# Design review: a minibinder against restriction endonuclease subunit S

The target was restriction endonuclease subunit S from Limosilactobacillus, possibly a single domain of that protein. The site comprised two helices bearing exposed hydrophobic and charged side chains, together with nearby strands, loops and the C-terminal tail.

Target sequence: MNISNVDKWRKVKISDLFQVGTGYRLTKKQRKSGDVPFVSSSKFENGIVDDISNPDNLTLCKPNTITVSMKGSIIALYHDQPYLCSESVAVLTPRTYIHPQELKFIATVITYLIRDFDYFNQLNQRKVRELCIYIPYTSYGERDYGLMCEIVNDLTDKADQHLEFMDGIGWL

Starting binder, a three-helix design of 73 residues: RKDISEIFNKLLKEAIEIMEKDKNIDREDLFSAVIKEFQKHFKSKKQAKKNAPFYRQLILAIEIMYELFKKEK

Computed backbone of the complex, before any changes:
């Protein structure tokens, strides 16, 4: 695993990689039960995220995007399925194709960077657009897709191996 | 019923607090500390494996955040 080469990661502005938008302001009446995942700014958790109907035929947020909560829970999440979200959630849509494993990597980097925002120092779309992240680049000046995929896959495998042997014996 | 997102955010904040208190903590010591906290919420192998997607995300987050934290030093 080559993650220790962080010195070769380059700074890139979120707005250079992504269009930044938000979800819809939905009233309680509009959020009736249905089949569309709804992402709110308060929490992102299985069993808390309600599935709602889309009676107004709102355009769904596309898969392979990142949500960034601007209020409540401080997390950036990758999404592989279409969804709706609230206006207090930033939606990061790639300007050009970005591989799902790169998006998972980027979402984690964003989560780290936004860790200090809270009720008294709130995020907004402007601050999200202005965030700078460090991600791997090749010597040709392109995002290092291969390295990001390798890191995500290796860490996923590490987690799965650890779960398999987790039985009170500590770390492997 | 557990709030997985709340648990995840608490574990991430714990990792960050540990790194801020001990800027020279090595990777293994950080992981040991965070996993001990994880095990307070998921006390059996079966329960932990049911939450494998959450655990994968946690490990990814801790590893990447550790390296970014060291870069900021």
């Amino acid at each position: 695993m080559n993650i220790s080469n962080v010195d070769k990661w380059r700074k890139v502005k979120i707005s250079d990689l992504f269009q930044v938008g938000t979800g819809y302001r939905l009233t309680k009446k509009q959020r009736k039960s249905g089949d569309v995942p709804f992402v709110s700014s308060s929490k992102f958790e299985n069993g808390i995220v309600d599935d709602i109907s889309n009676p107004d035929n709102l355009t769904l947020c596309k898969p392979n995007t990142i949500t960034v909560s601007m209020k409540g829970s401080i997390i950036a999440l990758y999404h592989d399925q279409p969804y709706l979200c609230s206006e207090s959630v930033a939606v990061l849509t790639p300007r050009t194709y970005i591989h799902p494993q790169e998006l998972k990597f980027i979402a984690t980097v964003i989560t780290y960077l936004i860790r200090d925002f809270d009720y008294f120092n709130q995020l907004n779309q402007r601050k999200v657009r202005e965030l700078c992240i460090y991600i791997p680049y090749t010597s040709y000046g392109e995002r290092d897709y291969g390295l990001m995929c390798e890191i995500v896959n290796d860490l996923t495998d590490k987690a799965d191996q650890h779960l398999e042997f987790m039985d009170g014996i500590g770390w492997l | 019923r557990k709030d997985i997102s709340e648990i995840f955010n608490k574990l991430l904040k714990e990792a960050i607090e540990i790194m801020e208190k001990d800027k020279n903590i090595d990777r293994e010591d950080l992981f040991s500390a965070v996993i001990k906290e994880f095990q307070k919420h998921f006390k059996s192998k079966k329960q932990a494996k049911k939450n494998a997607p959450f655990y994968r995300q946690l490990i990814l987050a801790i590893e990447i955040m550790y390296e970014l934290f060291k870069k900021e030093k």

All structures and outcomes here were computed, and none was confirmed by experiment.

Initially, binder helix 3 made most of the contacts. Its Tyr55, Ile59 and Leu60 lay along the target helix containing Leu155 and Ala159, while its Lys49 and Arg56 paired with target Glu164 and Asp160. Each variant was built from, and compared with, the working design, meaning the best one so far.

## K36I and Q39K

The variant combining K36I and Q39K ranked higher and became the working design. In binder helix 2, Gln39 had only grazed target Met166. Lys39 lay against target Met166 and Trp171, formed a salt bridge with Asp167 and hydrogen-bonded to the tail's backbone. Lysine's long hydrocarbon stem and charged tip probably suited this greasy, acidic tail. Binder position 36 had no lasting contact either way, though neither replacement was tested alone.

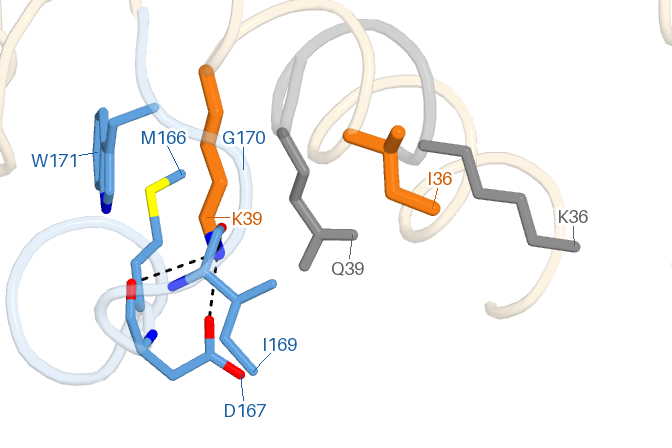
Q39K and K36I, with old side chains gray, new ones orange, and target residues including Met166, Asp167 and Trp171 blue. In every panel, a dashed line is a polar contact in that particular model; the description keeps to bonds found in a majority of the models.

## F42N and E67D

Predicted affinity decreased sharply with F42N and E67D. Binder Phe42 had rested on target Trp171, and binder Glu67 on target Ile3. The variant could not be placed reliably, so losing the ring and shortening the acid both remained possible causes.

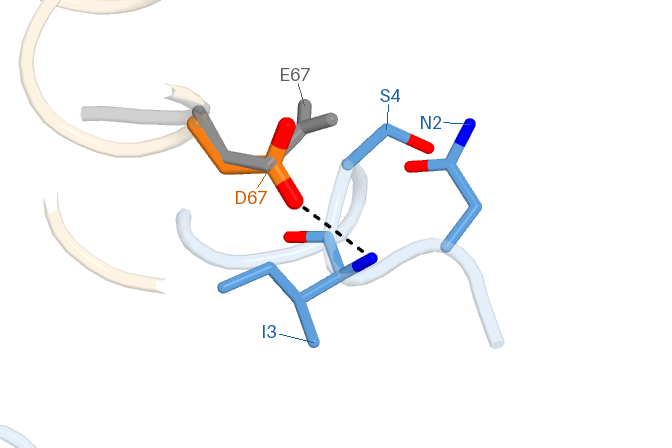
E67D beside target Asn2, Ile3 and Ser4.

## R1Q and F42L

Together, R1Q and F42L ranked far lower. Binder Arg1 had scarcely reached target Asn46, which suggested that removing the Phe42 ring from target Trp171 mattered more. No dependable complex emerged to check this.

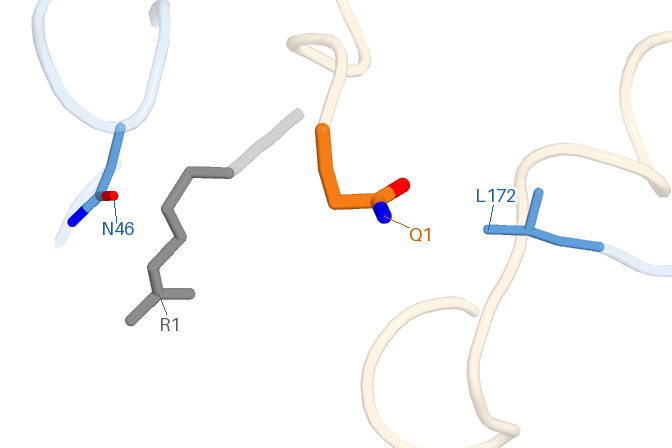
R1Q laid onto the earlier design's pose, with target Asn46 and Leu172.

## F38M

The single replacement F38M was predicted to bind much more weakly. Binder Phe38 had nestled against target Leu163 and Met166, and with methionine the binding arrangement became uncertain. Since both side chains are hydrophobic, the ring's shape or rigidity probably mattered.

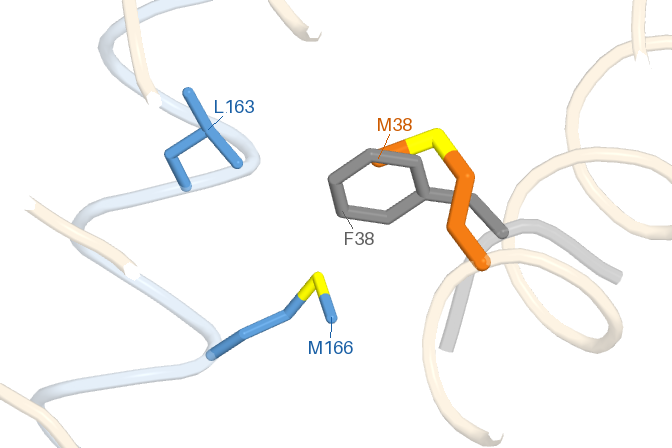
F38M with target Leu163 and Met166.

## L12S and S44K

With L12S and S44K, the design ranked far lower. Binder Leu12 and Ser44 had only brushed target Thr111 and Trp171, respectively, too little to explain why no clear pose remained. Serine may have weakened the binder's own packing around helix 1.

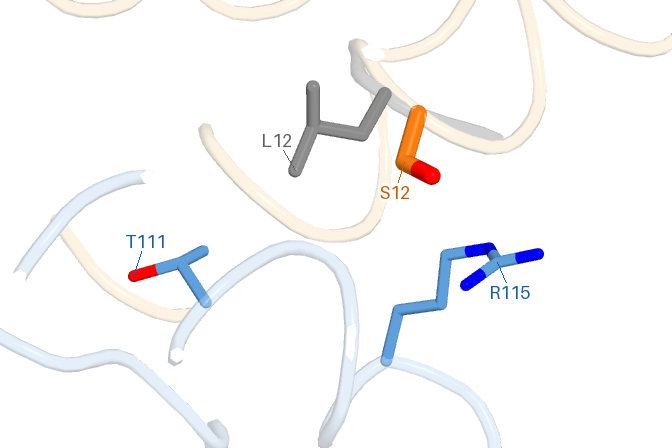
L12S superimposed on the earlier design's pose, near target Thr111 and Arg115.

## R27W and K71L

Pairing R27W with K71L greatly decreased predicted affinity. Binder Arg27 had made marginal contact with target Lys158, as had binder Lys71 with the target's N-terminal segment. Both replacements put hydrophobic groups at the rim, but the variant's placement was unreliable, and the contacts offered no explanation.

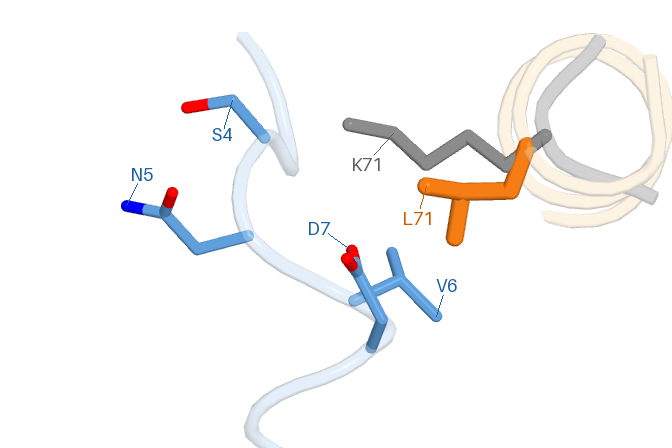
K71L laid onto the earlier design's pose, beside target Ser4 through Asp7.

## F38Y and F42L

The F38Y and F42L variant ranked far lower. The two binder phenylalanines had covered target Leu163, Met166 and Trp171, and without them no convincing complex formed. Burying a hydroxyl at 38, losing the ring at 42, or both could have been responsible.

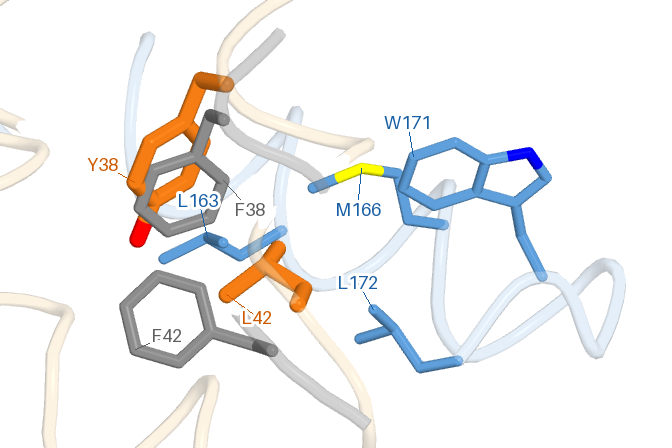
F42L and F38Y with target Leu163, Met166, Trp171 and Leu172.

## H41N

H41N left predicted affinity essentially unchanged and was not kept. Histidine and asparagine alike only skimmed target Leu172, consistent with a binder position that contributed little to the interface.

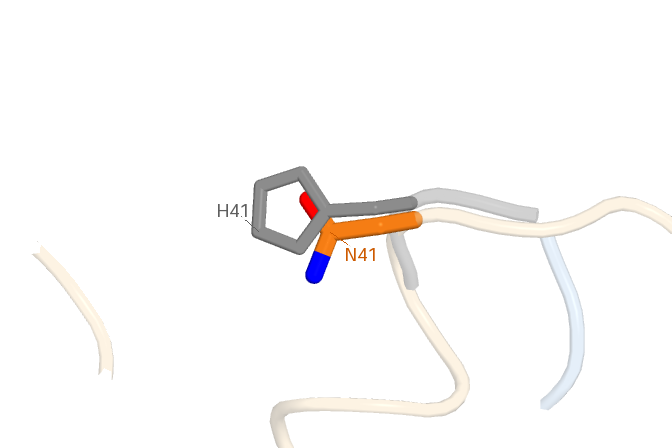
H41N, with no target residue close enough to be drawn.

## I59L

I59L was predicted to bind more tightly and entered the working design. In binder helix 3, Ile59 had contacted target Ala159, whereas Leu59 also reached target Lys158. Moving the branch away from the backbone probably improved the fit, and leucine also favors helices. Elsewhere, binder Phe31 gained contact with target Leu155, although some hydrogen bonds to the tail disappeared.

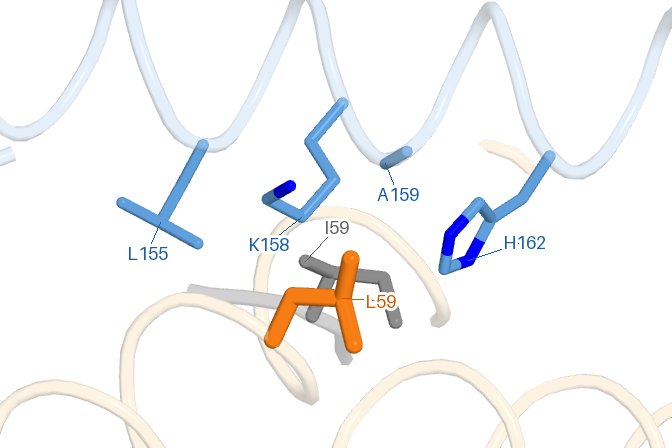
I59L among target Leu155, Lys158, Ala159 and His162.

## Q57F

Predicted affinity decreased greatly with Q57F. Binder Gln57 had hydrogen-bonded to the backbone of target Ala76. Phenylalanine instead pressed against target Ile75, Thr108 and Thr111. The added packing apparently could not compensate for leaving a backbone group without its polar partner.

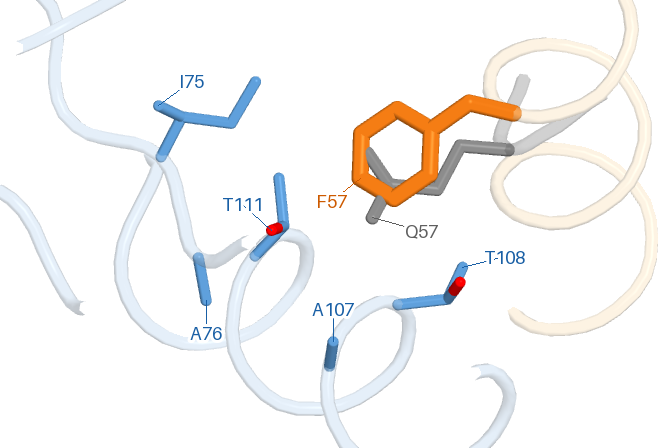
Q57F with target Ile75, Ala76, Thr108 and Thr111.

## E63Y and I64V

E63Y with I64V ranked higher, and both were carried forward. Binder Glu63 had lain against target Met1, Ile3 and Leu155, while Tyr63 met target Trp9, Ile151 and Leu155. An aromatic ring plausibly suited these nonpolar surroundings better than a carboxylate. Binder Val64 retained contact with target Phe105 and traded Trp9 for Val109. The two contributions could not be separated.

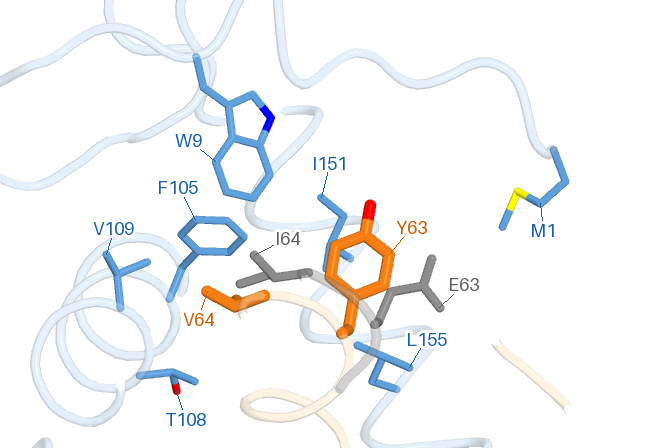
E63Y and I64V amid target Trp9, Phe105, Val109, Ile151 and Leu155.

## A52E

The A52E variant was predicted to bind far more weakly. Binder Ala52, in helix 3, had sat just within reach of target Leu163. A larger, charged side chain may have fitted poorly beside that leucine, though no trustworthy pose was available to show it.

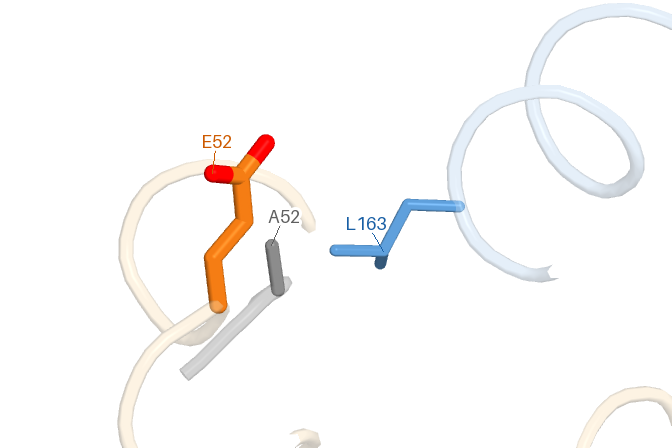
A52E next to target Leu163.

## K45D

K45D ranked lower. Binder Lys45 had stretched across target Leu163, Met166 and Trp171 and hydrogen-bonded to the backbone of Glu164 and Met166. Aspartate kept only the Met166 packing and sat near target Asp167, where like charges probably repelled. Binder Lys39 also lost part of its hold on the tail.

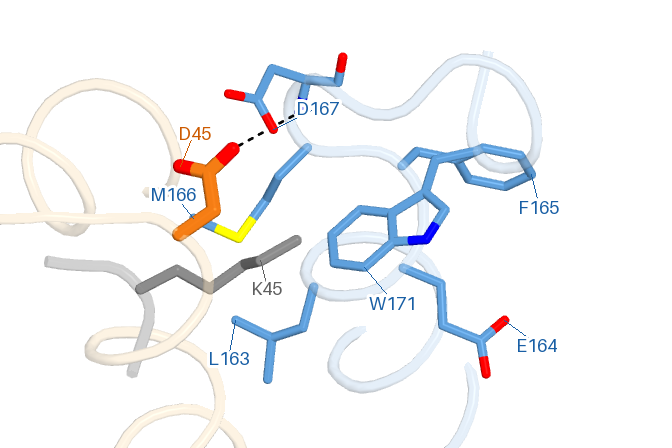
K45D with target Leu163 through Asp167 and Trp171.

## R56P and E72D

Combining R56P and E72D caused a large decrease in predicted affinity. Proline preserved binder Arg56's contacts with target Thr156 and Ala159 but lost its salt bridge to Asp160, and may have strained helix 3. Binder position 72 made no consistent contact in either form, leaving R56P the likelier, unproven cause.

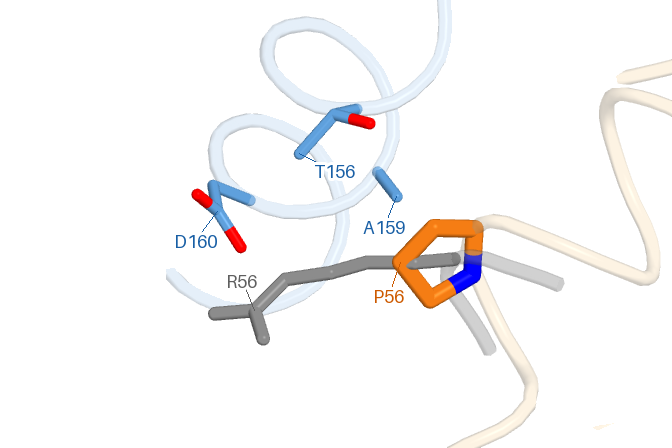
R56P facing target Thr156, Ala159 and Asp160.

## K49A and M65L

The variant carrying K49A and M65L ranked far lower. Binder Lys49 had leaned on target Leu163 and formed a salt bridge with target Glu164, and alanine did neither. Binder position 65 touched target Tyr112 before and after, so the lost lysine seemed the more plausible explanation.

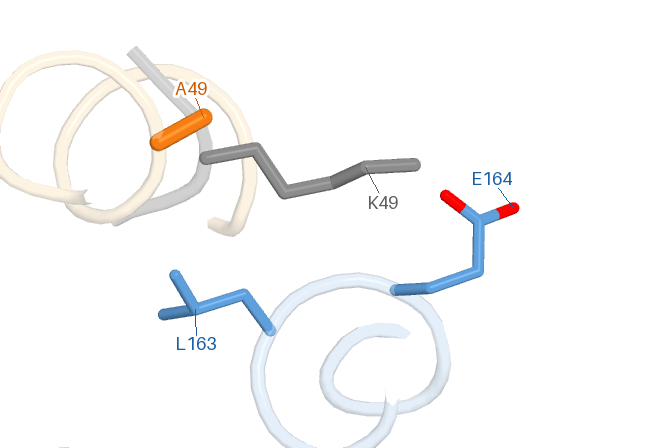
K49A beside target Leu163 and Glu164.

## N9H and V64A

With N9H and V64A, the binder was predicted to bind much more weakly. Its new His9, in helix 1, hydrogen-bonded to the backbone of target Ile74, but its Ala64 lost target Phe105 and hardly reached Val109. The missing hydrophobic bulk may have outweighed the new bond, although a cost from histidine could not be excluded.

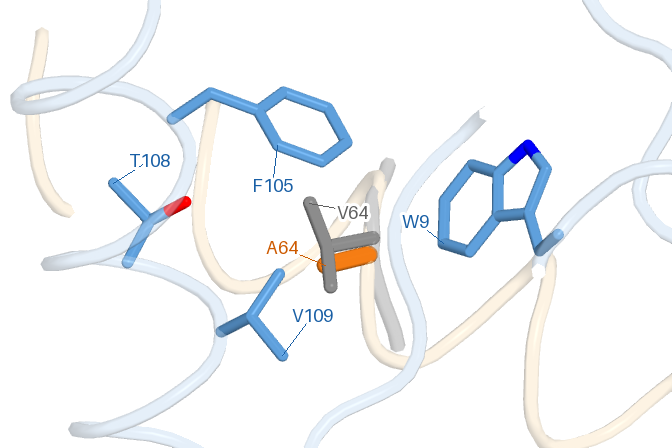
V64A with target Trp9, Phe105, Thr108 and Val109.

## F31Q

Predicted affinity increased with F31Q, which joined the working design. Binder Phe31, in helix 2, had rested on target Leu155 and Lys158, whereas glutamine only grazed target Lys158 and His162. The contacts did not explain the gain, though a polar group may have suited this partly charged edge.

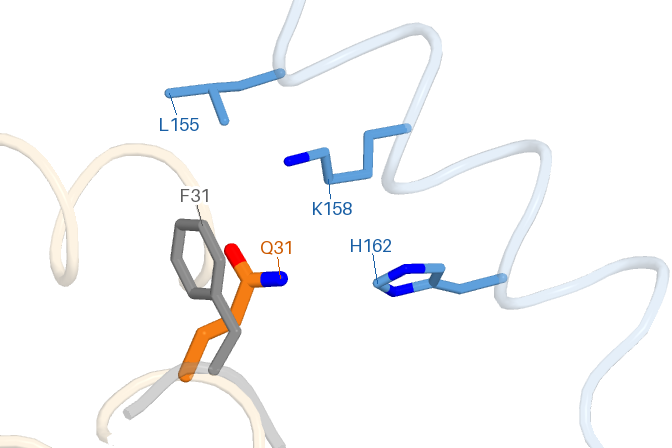
F31Q near target Leu155, Lys158 and His162.

## I35Y and Q57F

I35Y together with Q57F ranked far lower. Binder Tyr35 settled against target His162, which isoleucine had only brushed. Binder Phe57 again exchanged the hydrogen bond to target Ala76 for packing. Because Q57F alone had been very costly earlier, it probably explained this result, leaving the effect of I35Y unknown.

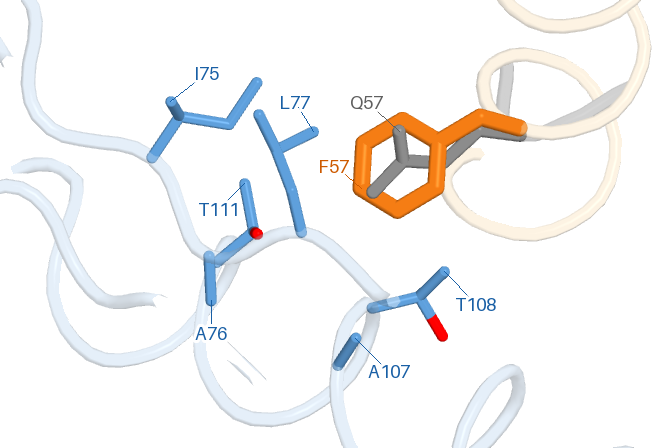
Q57F among target Ile75, Ala76, Ala107, Thr108 and Thr111.

## The resulting design

The best design carried K36I, Q39K, I59L, E63Y, I64V and F31Q. It ranked far higher than the starting binder, and its interface was predicted with confidence.

Final sequence: RKDISEIFNKLLKEAIEIMEKDKNIDREDLQSAVIIEFKKHFKSKKQAKKNAPFYRQLLLAIYVMYELFKKEK

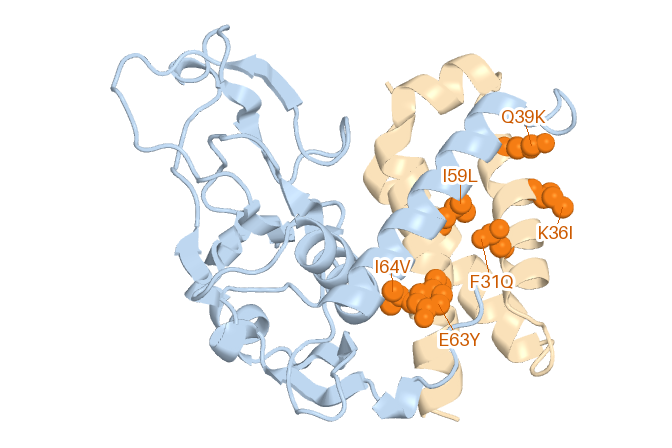
The whole final complex, with the target pale blue, the binder pale orange and side chains that differ from the start as orange spheres.

## What this target wants from a binder

The predictions favored a hydrophobic face on binder helix 3: leucine at 59 against target Lys158 and Ala159, and tyrosine at 63 paired with valine at 64 over target Trp9, Phe105, Val109 and Leu155. Binder Tyr55, Leu60 and Leu68 extended this face but were never varied.

Around the target's acidic C-terminal region, they favored long, positively charged side chains, with binder Lys39, Lys49 and Arg56 opposite target Asp167, Glu164 and Asp160, and binder Lys45 bonding to the backbone. They also favored keeping binder Phe38 and Phe42 beside target Trp171, and glutamine at binder positions 31 and 57.

The clearest replacements to avoid, each tested alone, were an acid at binder position 45 or 52, methionine at 38 and phenylalanine at 57. Paired replacements also cast doubt on proline at 56, alanine at 49 or 64, and losing the ring at 42. Extra packing alone did not reliably increase predicted affinity, particularly where it displaced a hydrogen bond to target Ala76.